The target is a polymerase beta nucleotidyltransferase domain-containing protein from the unclassified Parcubacteria group: MIKDEYIQQIKKVVEQVLGKKKVKVFLFGSATRQERFHDCGLGLVGKVSKPDVRRLQSIFEESVLPYKVDVVDFNQVSAVFKQNVFKQPIIWIKR

The starting binder is a nanobody, numbered sequentially along its chain: QVQLVESGGGLVQAGGSLRLSCAASGSTFSLYSMGWYRQAPGKQRDFLAVIFTSGFTDYADSVKGRFTISRDNAKNTAYLQMNSLKVEDTAVYYCAAVSEVRPGRRYWGQGTQVTVSS

Predicted starting complex, target first:
Amino acid sequence: MIKDEYIQQIKKVVEQVLGKKKVKVFLFGSATRQERFHDCGLGLVGKVSKPDVRRLQSIFEESVLPYKVDVVDFNQVSAVFKQNVFKQPIIWIKR
Amino acid sequence: QVQLVESGGGLVQAGGSLRLSCAASGSTFSLYSMGWYRQAPGKQRDFLAVIFTSGFTDYADSVKGRFTISRDNAKNTAYLQMNSLKVEDTAVYYCAAVSEVRPGRRYWGQGTQVTVSS
């Protein structure tokens, strides 16, 4: 499971890019359940814009985090994918 | 914009120790997360260690227990203490910095060569 200090670093980035926007943000995938993982899903719901997704992706690609952070606009995923993600644990980082 | 300069690399026998330094200038060092990476010839640049402004540290499994990252904000310097060095630790070592206040791009040093002989 992802350590709290990494969650706080992700929160700082999310607040910089999305802090005033009507976008909810959560962590999903193996990072929320497994001790060992390489990737972390960052799910966005609400008024998601493509420029903000690209900026978040760029910041995480350029970060010192040891994990790959996959930024996913949940307005653009299939209903099946969405259902599969939400039947597993998630961690809300911006409501 | 922050500039980073690594130093402390060199030739060392297996089992030996080296301390790398990463001197920062041009920005407020205490606001930056610092990382250490290495790249062997023909390989990707690998994550080794991170230290946040909070003092939290973490390590790649391959170096945990042997390497220690630290920082001295008064000297604007991050360190990598490398103990129990192995031949497979031979690489160019890079430090990196990212602002925790205005994260954007990661800044890199020029690298310092570490060569571990048997």

The site combines helical target residues, including Glu5, Tyr6, Gln9 and Glu62, with loop residues such as Lys3 and Ser63 to Pro66. The binder's CDR2 meets the region around Tyr6, while its CDR3 reaches from Gln9 to Val64. Nothing here has been assayed: all structures and effects on binding are model predictions. Each mutant is compared with the parent sequence, the best design up to that point.

## Positions 54 and 56

It is through arginine in place of Ser54 and tryptophan in place of Phe56 that the binder is first modified, and its predicted affinity holds roughly steady. Neither residue at 54 engages the target consistently. Tryptophan keeps the contacts with target Lys3, Glu5 and Tyr6 and hydrogen-bonds to Glu5. Possibly offsetting this, binder Glu100 loses its hydrogen bond to target Gln9, and binder Lys64 nears the like-charged Lys3. The parent sequence is retained.

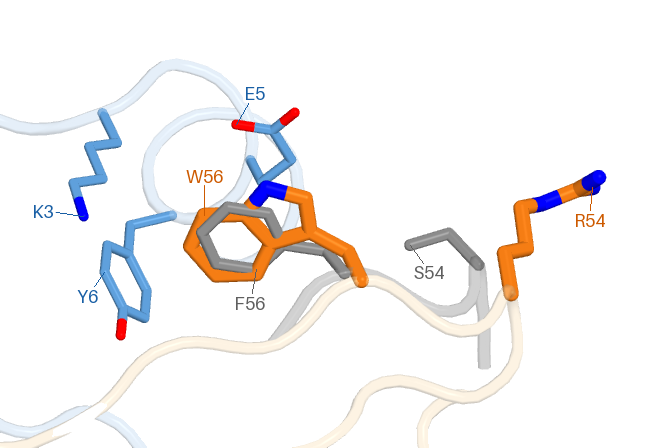
Arg54 and Trp56 with target Lys3, Glu5 and Tyr6; close-ups show old side chains in gray, new ones in orange and target residues in blue. In every panel, a dashed line is a polar contact in that particular model; the discussion ignores those that don't recur across predictions.

## Position 56

With the parent sequence as the baseline, proline in place of Phe56 sharply lowers predicted affinity. The mutant cannot be placed reliably on the target. Proline probably lacks the broad aromatic face that phenylalanine and tryptophan lay against target Lys3, Glu5 and Tyr6, and it also constrains the backbone.

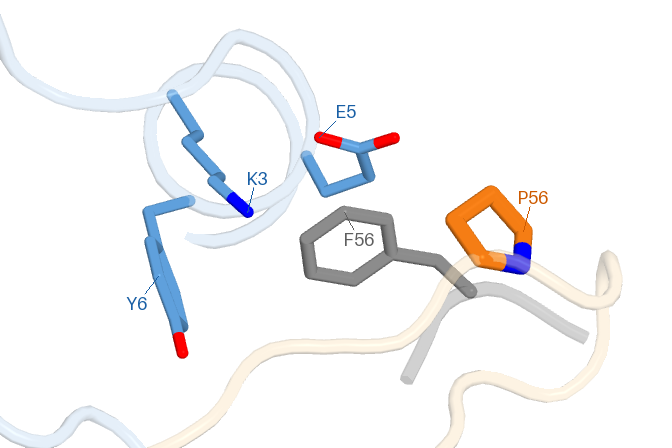
Proline in place of Phe56, with target Lys3, Glu5 and Tyr6.

## Position 58

With leucine in place of Asp58, the binder is expected to bind far more weakly than the parent sequence. No dependable complex emerges. Aspartate forms a salt bridge with target Lys3 and a hydrogen bond to Tyr6; leucine, though similar in shape, can supply neither, which likely explains the loss.

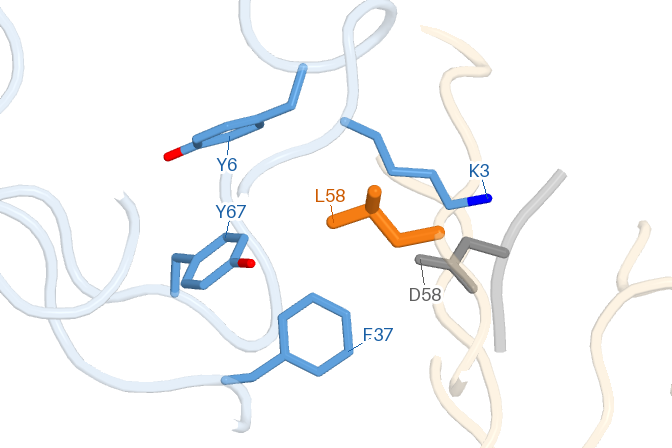
Leucine in place of Asp58, with target Lys3, Tyr6, Phe37 and Tyr67.

## Positions 53 and 98

Following the introduction of valine in place of Thr53 and glutamine in place of Val98, the modelled complex is much less stable. Position 53 stays out of steady contact. Glutamine still lies against target Ser63 and Val64, and both it and binder Tyr37 hydrogen-bond to the Val64 backbone. These contacts do not explain the decline.

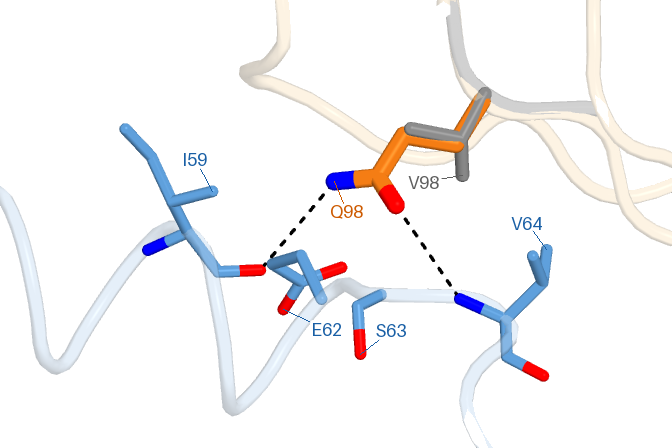
Glutamine in place of Val98, with target Ile59, Glu62, Ser63 and Val64.

## Positions 54 and 104

The binder receives arginine in place of Ser54 and tyrosine in place of Gly104, and its predicted affinity falls steeply. Its placement becomes uncertain. Gly104 only grazes target Ser58, Ile59 and Glu62, where a ring may not fit. Arg54 was tolerated earlier, casting suspicion on tyrosine without isolating it.

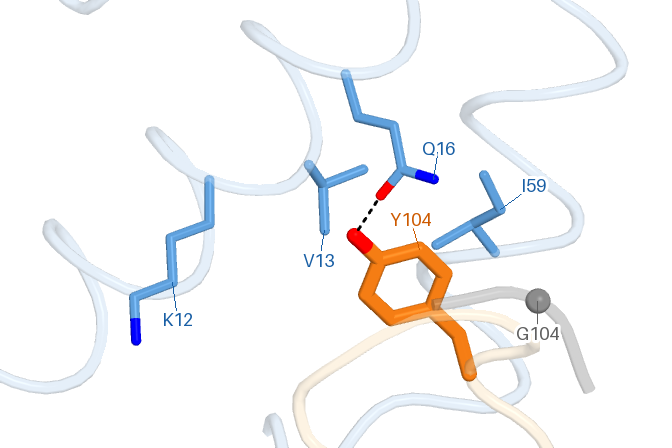
Tyrosine in place of Gly104, with target Lys12, Val13, Gln16 and Ile59.

## Position 98

Against the parent sequence, glutamate in place of Val98 greatly lowers computed affinity. No reliable binding mode is found. Valine rests on target Ser63 and Val64, and burying a charge there, near the acidic Glu62, is probably costly.

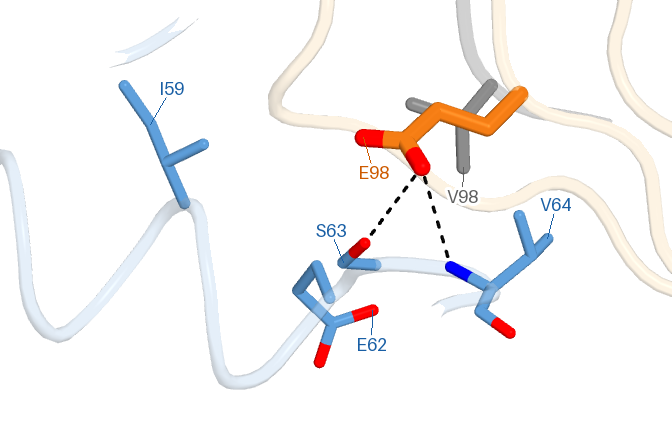
Glutamate in place of Val98, with target Ile59, Glu62, Ser63 and Val64.

## Position 98 again

A mutant with asparagine in place of Val98 is predicted to bind more weakly than the parent sequence. Asparagine trades the packing against target Ser63 and Val64 for a hydrogen bond to the Glu62 backbone, while binder Pro103 leaves target Gln16. The loss is milder than with glutamate, but the position seems to prefer a nonpolar group.

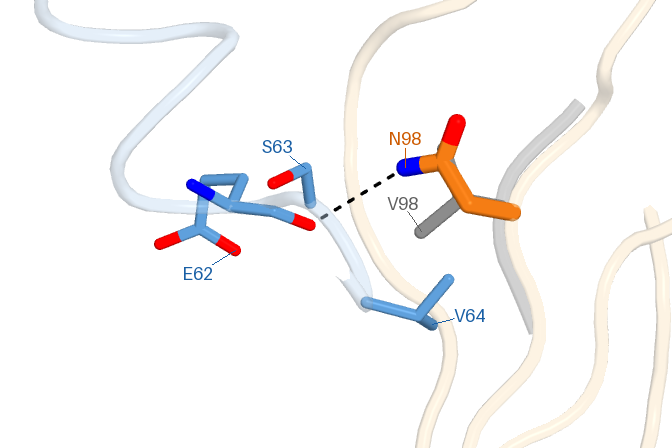
Asparagine in place of Val98, with target Glu62, Ser63 and Val64.

## Positions 52 and 58

With tryptophan in place of Phe52 and tyrosine in place of Asp58, the modelled complex is far less stable. The mutant has no trustworthy placement. Tryptophan may crowd target Glu5, Tyr6 and Gln9, which phenylalanine touches, while tyrosine cannot form the salt bridge to Lys3. Either could be responsible.

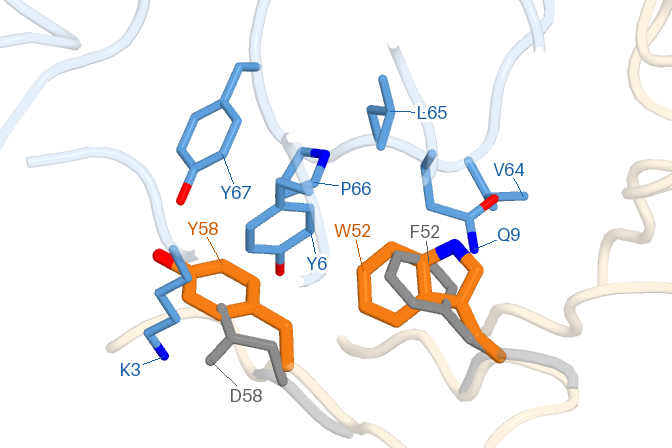
Trp52 and Tyr58 laid onto the parent's pose, with target Lys3, Tyr6, Gln9 and Val64 to Tyr67.

## Positions 35 and 103

The binder is modified with methionine in place of Gly35 and glutamine in place of Pro103, and its predicted affinity rises. Methionine, in CDR1, presses against target Val64, which glycine hardly reached. Binder Ser33 and Phe52 also meet Val64, as Val50 withdraws. Glutamine keeps proline's contact with target Val13, gives up Ile59, and hydrogen-bonds to Gln9 and, through its own backbone, to Gln16. Either mutation could contribute, and both enter the parent sequence.

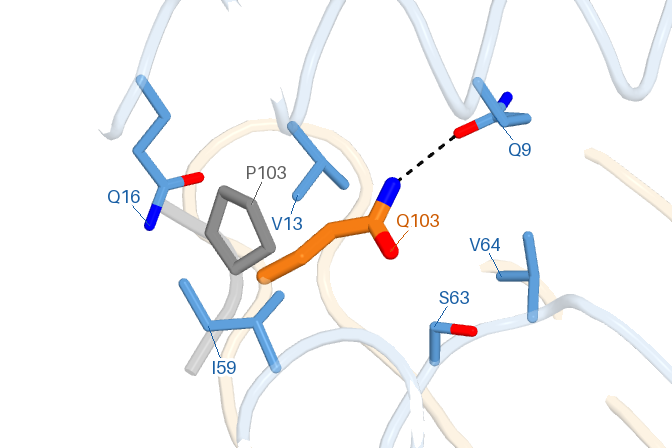
Glutamine in place of Pro103, with target Gln9, Val13, Gln16, Ile59, Ser63 and Val64.

## Position 33

Relative to the new parent sequence, glycine in place of Ser33 raises predicted affinity. Most of this position's contact with target Val64 disappears, but binder Gln103 now rests against Val64 and hydrogen-bonds to its backbone. Removing the side chain plausibly gives CDR3 room to settle, even though binder Arg102 approaches the like-charged target Arg55. Gly33 is carried forward.

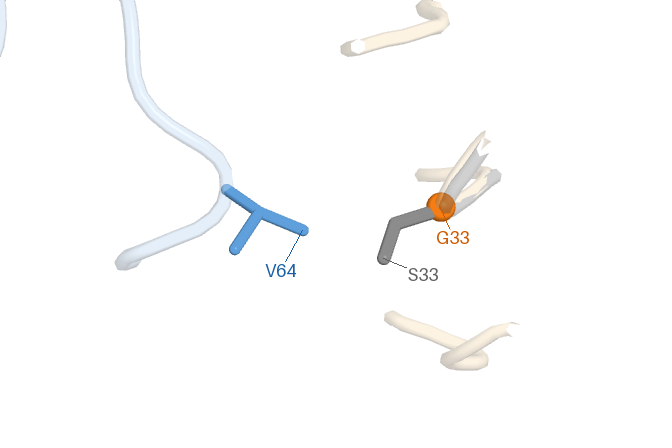
Glycine in place of Ser33, with target Val64.

## Positions 35 and 58

Carrying tyrosine in place of both Met35 and Asp58, the binder is expected to bind much more weakly than the parent sequence. No credible complex results. A rigid ring may fit target Val64 less well than flexible methionine, but the salt bridge to Lys3 is also removed, so the causes cannot be separated.

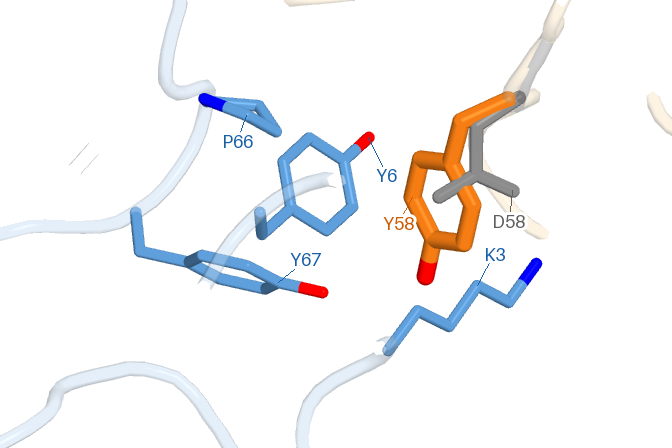
Tyrosine in place of Asp58, laid onto the parent's pose, with target Lys3, Tyr6, Pro66 and Tyr67.

## Positions 52 and 56

Following the introduction of leucine in place of Phe52 and asparagine in place of Phe56, the computed complex is far less stable. Its geometry is undetermined. Both original rings touch target Glu5 and Tyr6, and smaller side chains presumably cover that surface poorly.

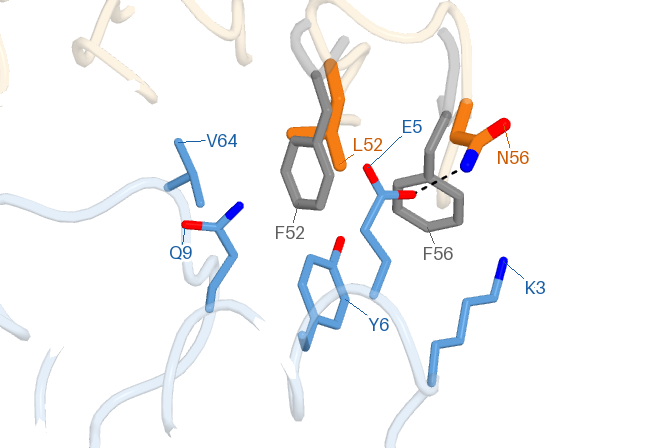
Leu52 and Asn56, with target Lys3, Glu5, Tyr6, Gln9 and Val64.

## Positions 102 and 105

The binder takes proline in place of Arg102 and serine in place of Arg105, and its predicted affinity falls sharply. Proline removes the like charge near target Arg55 and contacts Lys12, Val13 and Gln16; position 105 still just brushes Glu62. However, binder Glu100 and Gln103 lose their hydrogen bonds to target Gln9, and Gln103 leaves Val13. A rearranged CDR3 may cost more than the relieved repulsion returns.

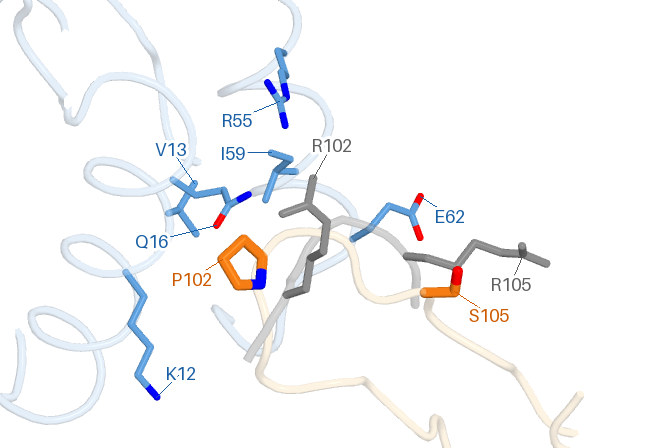
Pro102 and Ser105, with target Lys12, Val13, Gln16, Arg55, Ile59 and Glu62.

## Positions 52 and 58 again

Compared with the parent sequence, proline in place of Phe52 with asparagine in place of Asp58 greatly lowers modelled affinity. The mutant finds no convincing position. It lacks both the ring spanning target Tyr6 and Val64 and the charge that pairs with Lys3, and either absence could matter.

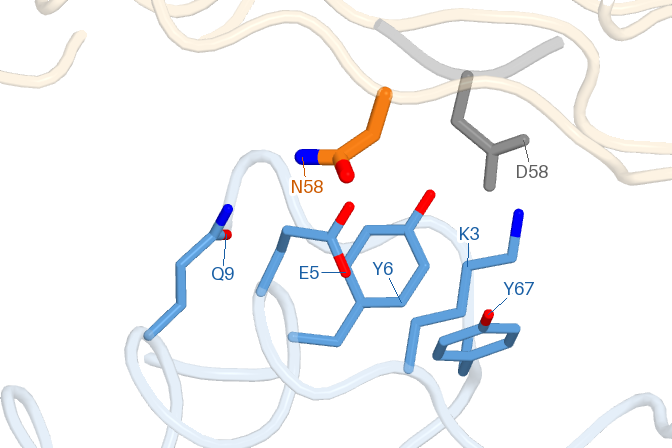
Asparagine in place of Asp58, with target Lys3, Glu5, Tyr6, Gln9 and Tyr67.

## Position 35

With glycine in place of Met35, the binder is predicted to bind more weakly than the parent sequence. Position 35 nearly loses target Val64, and binder Gln103 loses its packing and hydrogen bond there, although Val50 returns. This reversion isolates methionine's benefit, which probably comes from filling the space beside Val64.

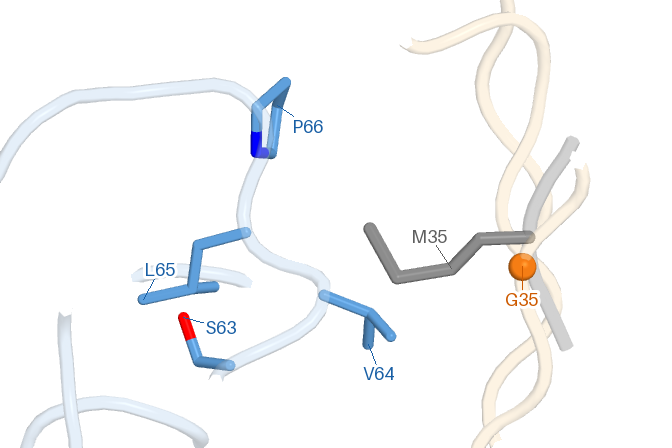
Glycine in place of Met35, with target Ser63, Val64, Leu65 and Pro66.

## Positions 98 and 99

With glutamine in place of Val98 and asparagine in place of Ser99, the predicted complex is much less stable. No firm arrangement emerges. Ser99 has no lasting target contact, so another polar residue at 98, beside target Val64, is the likelier cause, though it is not isolated.

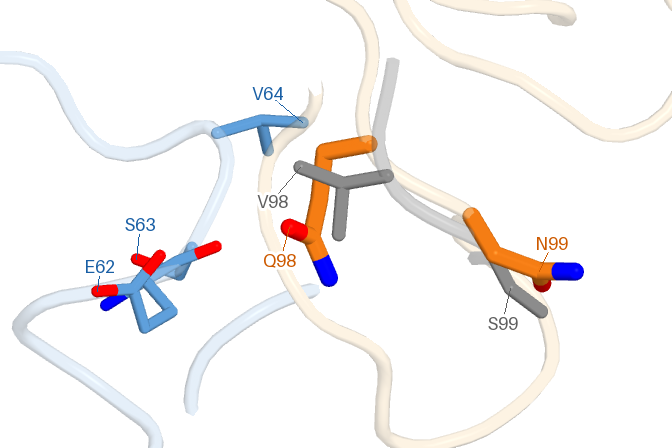
Gln98 and Asn99, with target Glu62, Ser63 and Val64.

## Position 50

The binder is modified with glutamine in place of Val50, and its expected affinity drops steeply. It can no longer be positioned with confidence. Valine touches target Tyr6 and Val64 only lightly, so lost contacts explain little; a longer, polar side chain may intrude on this nonpolar region.

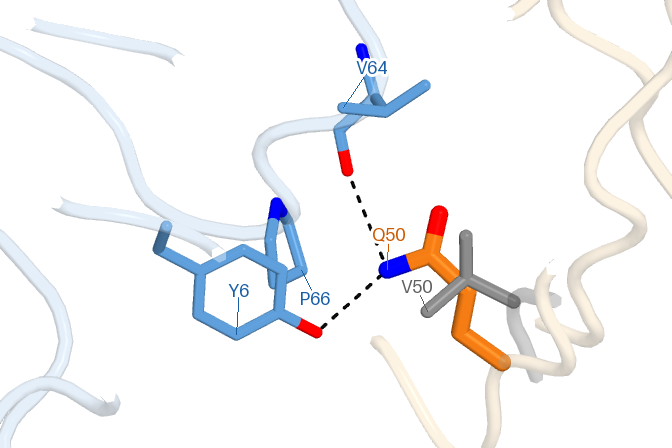
Glutamine in place of Val50, with target Tyr6, Val64 and Pro66.

## Positions 52 and 106

Against the parent sequence, leucine in place of Phe52 with glycine in place of Arg106 sharply lowers predicted affinity. The binding mode is unresolved. Besides losing a ring at target Tyr6, the mutant lacks the arginine side chain that lies along Glu62 and hydrogen-bonds to the Ser63 backbone. Their separate costs are unknown.

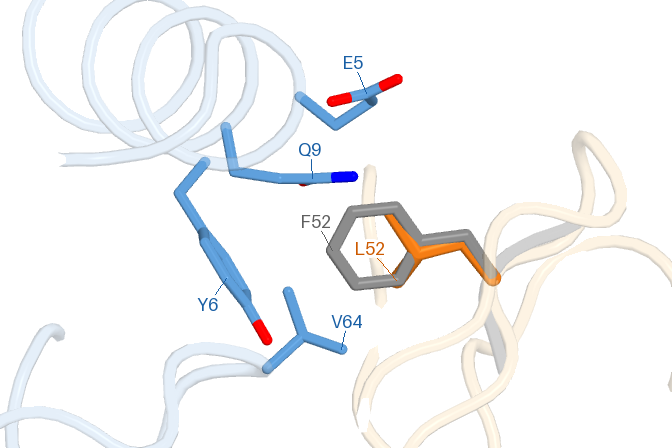
Leucine in place of Phe52, laid onto the parent's pose, with target Glu5, Tyr6, Gln9 and Val64.

## Positions 52 and 100

A mutant with aspartate in place of both Phe52 and Glu100 is expected to bind far more weakly than the parent sequence. It yields no dependable structure of the complex. Asp52 would exchange a ring for a negative charge near target Glu5, and the shorter Asp100 may not reach Gln9.

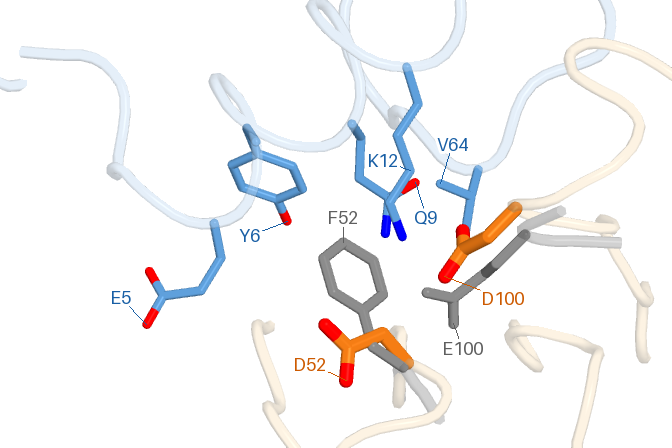
Asp52 and Asp100 laid onto the parent's pose, with target Glu5, Tyr6, Gln9, Lys12 and Val64.

## What the target favors

The best design carries Gly33, Met35 and Gln103, has a confidently modelled interface, and is predicted to bind far better than the starting binder: QVQLVESGGGLVQAGGSLRLSCAASGSTFSLYGMMWYRQAPGKQRDFLAVIFTSGFTDYADSVKGRFTISRDNAKNTAYLQMNSLKVEDTAVYYCAAVSEVRQGRRYWGQGTQVTVSS

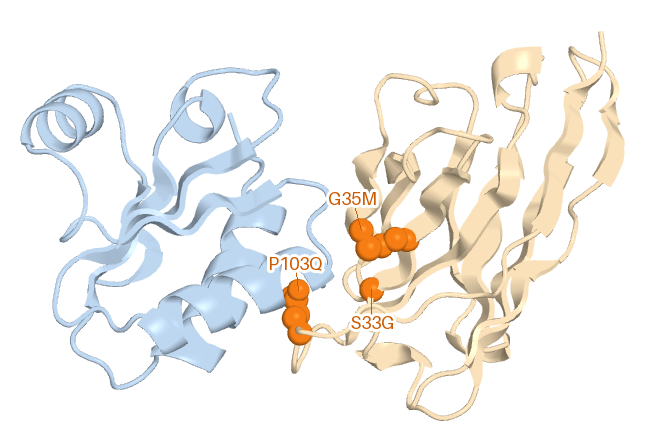
The final complex, with the target in pale blue, the binder in pale orange and side chains that differ from the start as orange spheres.

The predictions favor close, largely nonpolar contact around target Val64, supplied by binder Met35, Phe52 and Val98, with glycine at 33 apparently leaving room. Near target Tyr6, they favor an aromatic residue at 56 and aspartate at 58 to pair with Lys3. Every mutant lacking Phe52 fares poorly, although each carries a second mutation.

In the favored design, the binder's Glu100 and Gln103 hydrogen-bond to target Gln9, and its Arg106 holds Glu62 and Ser63. Framework Phe47 and Asp61 meet target Pro66 and Arg36, respectively, but remain untested. The predictions argue against polar or charged residues at 98, glutamine at 50, proline at 56 and loss of the charge at 58, and more tentatively against bulk at 104 or proline at 102.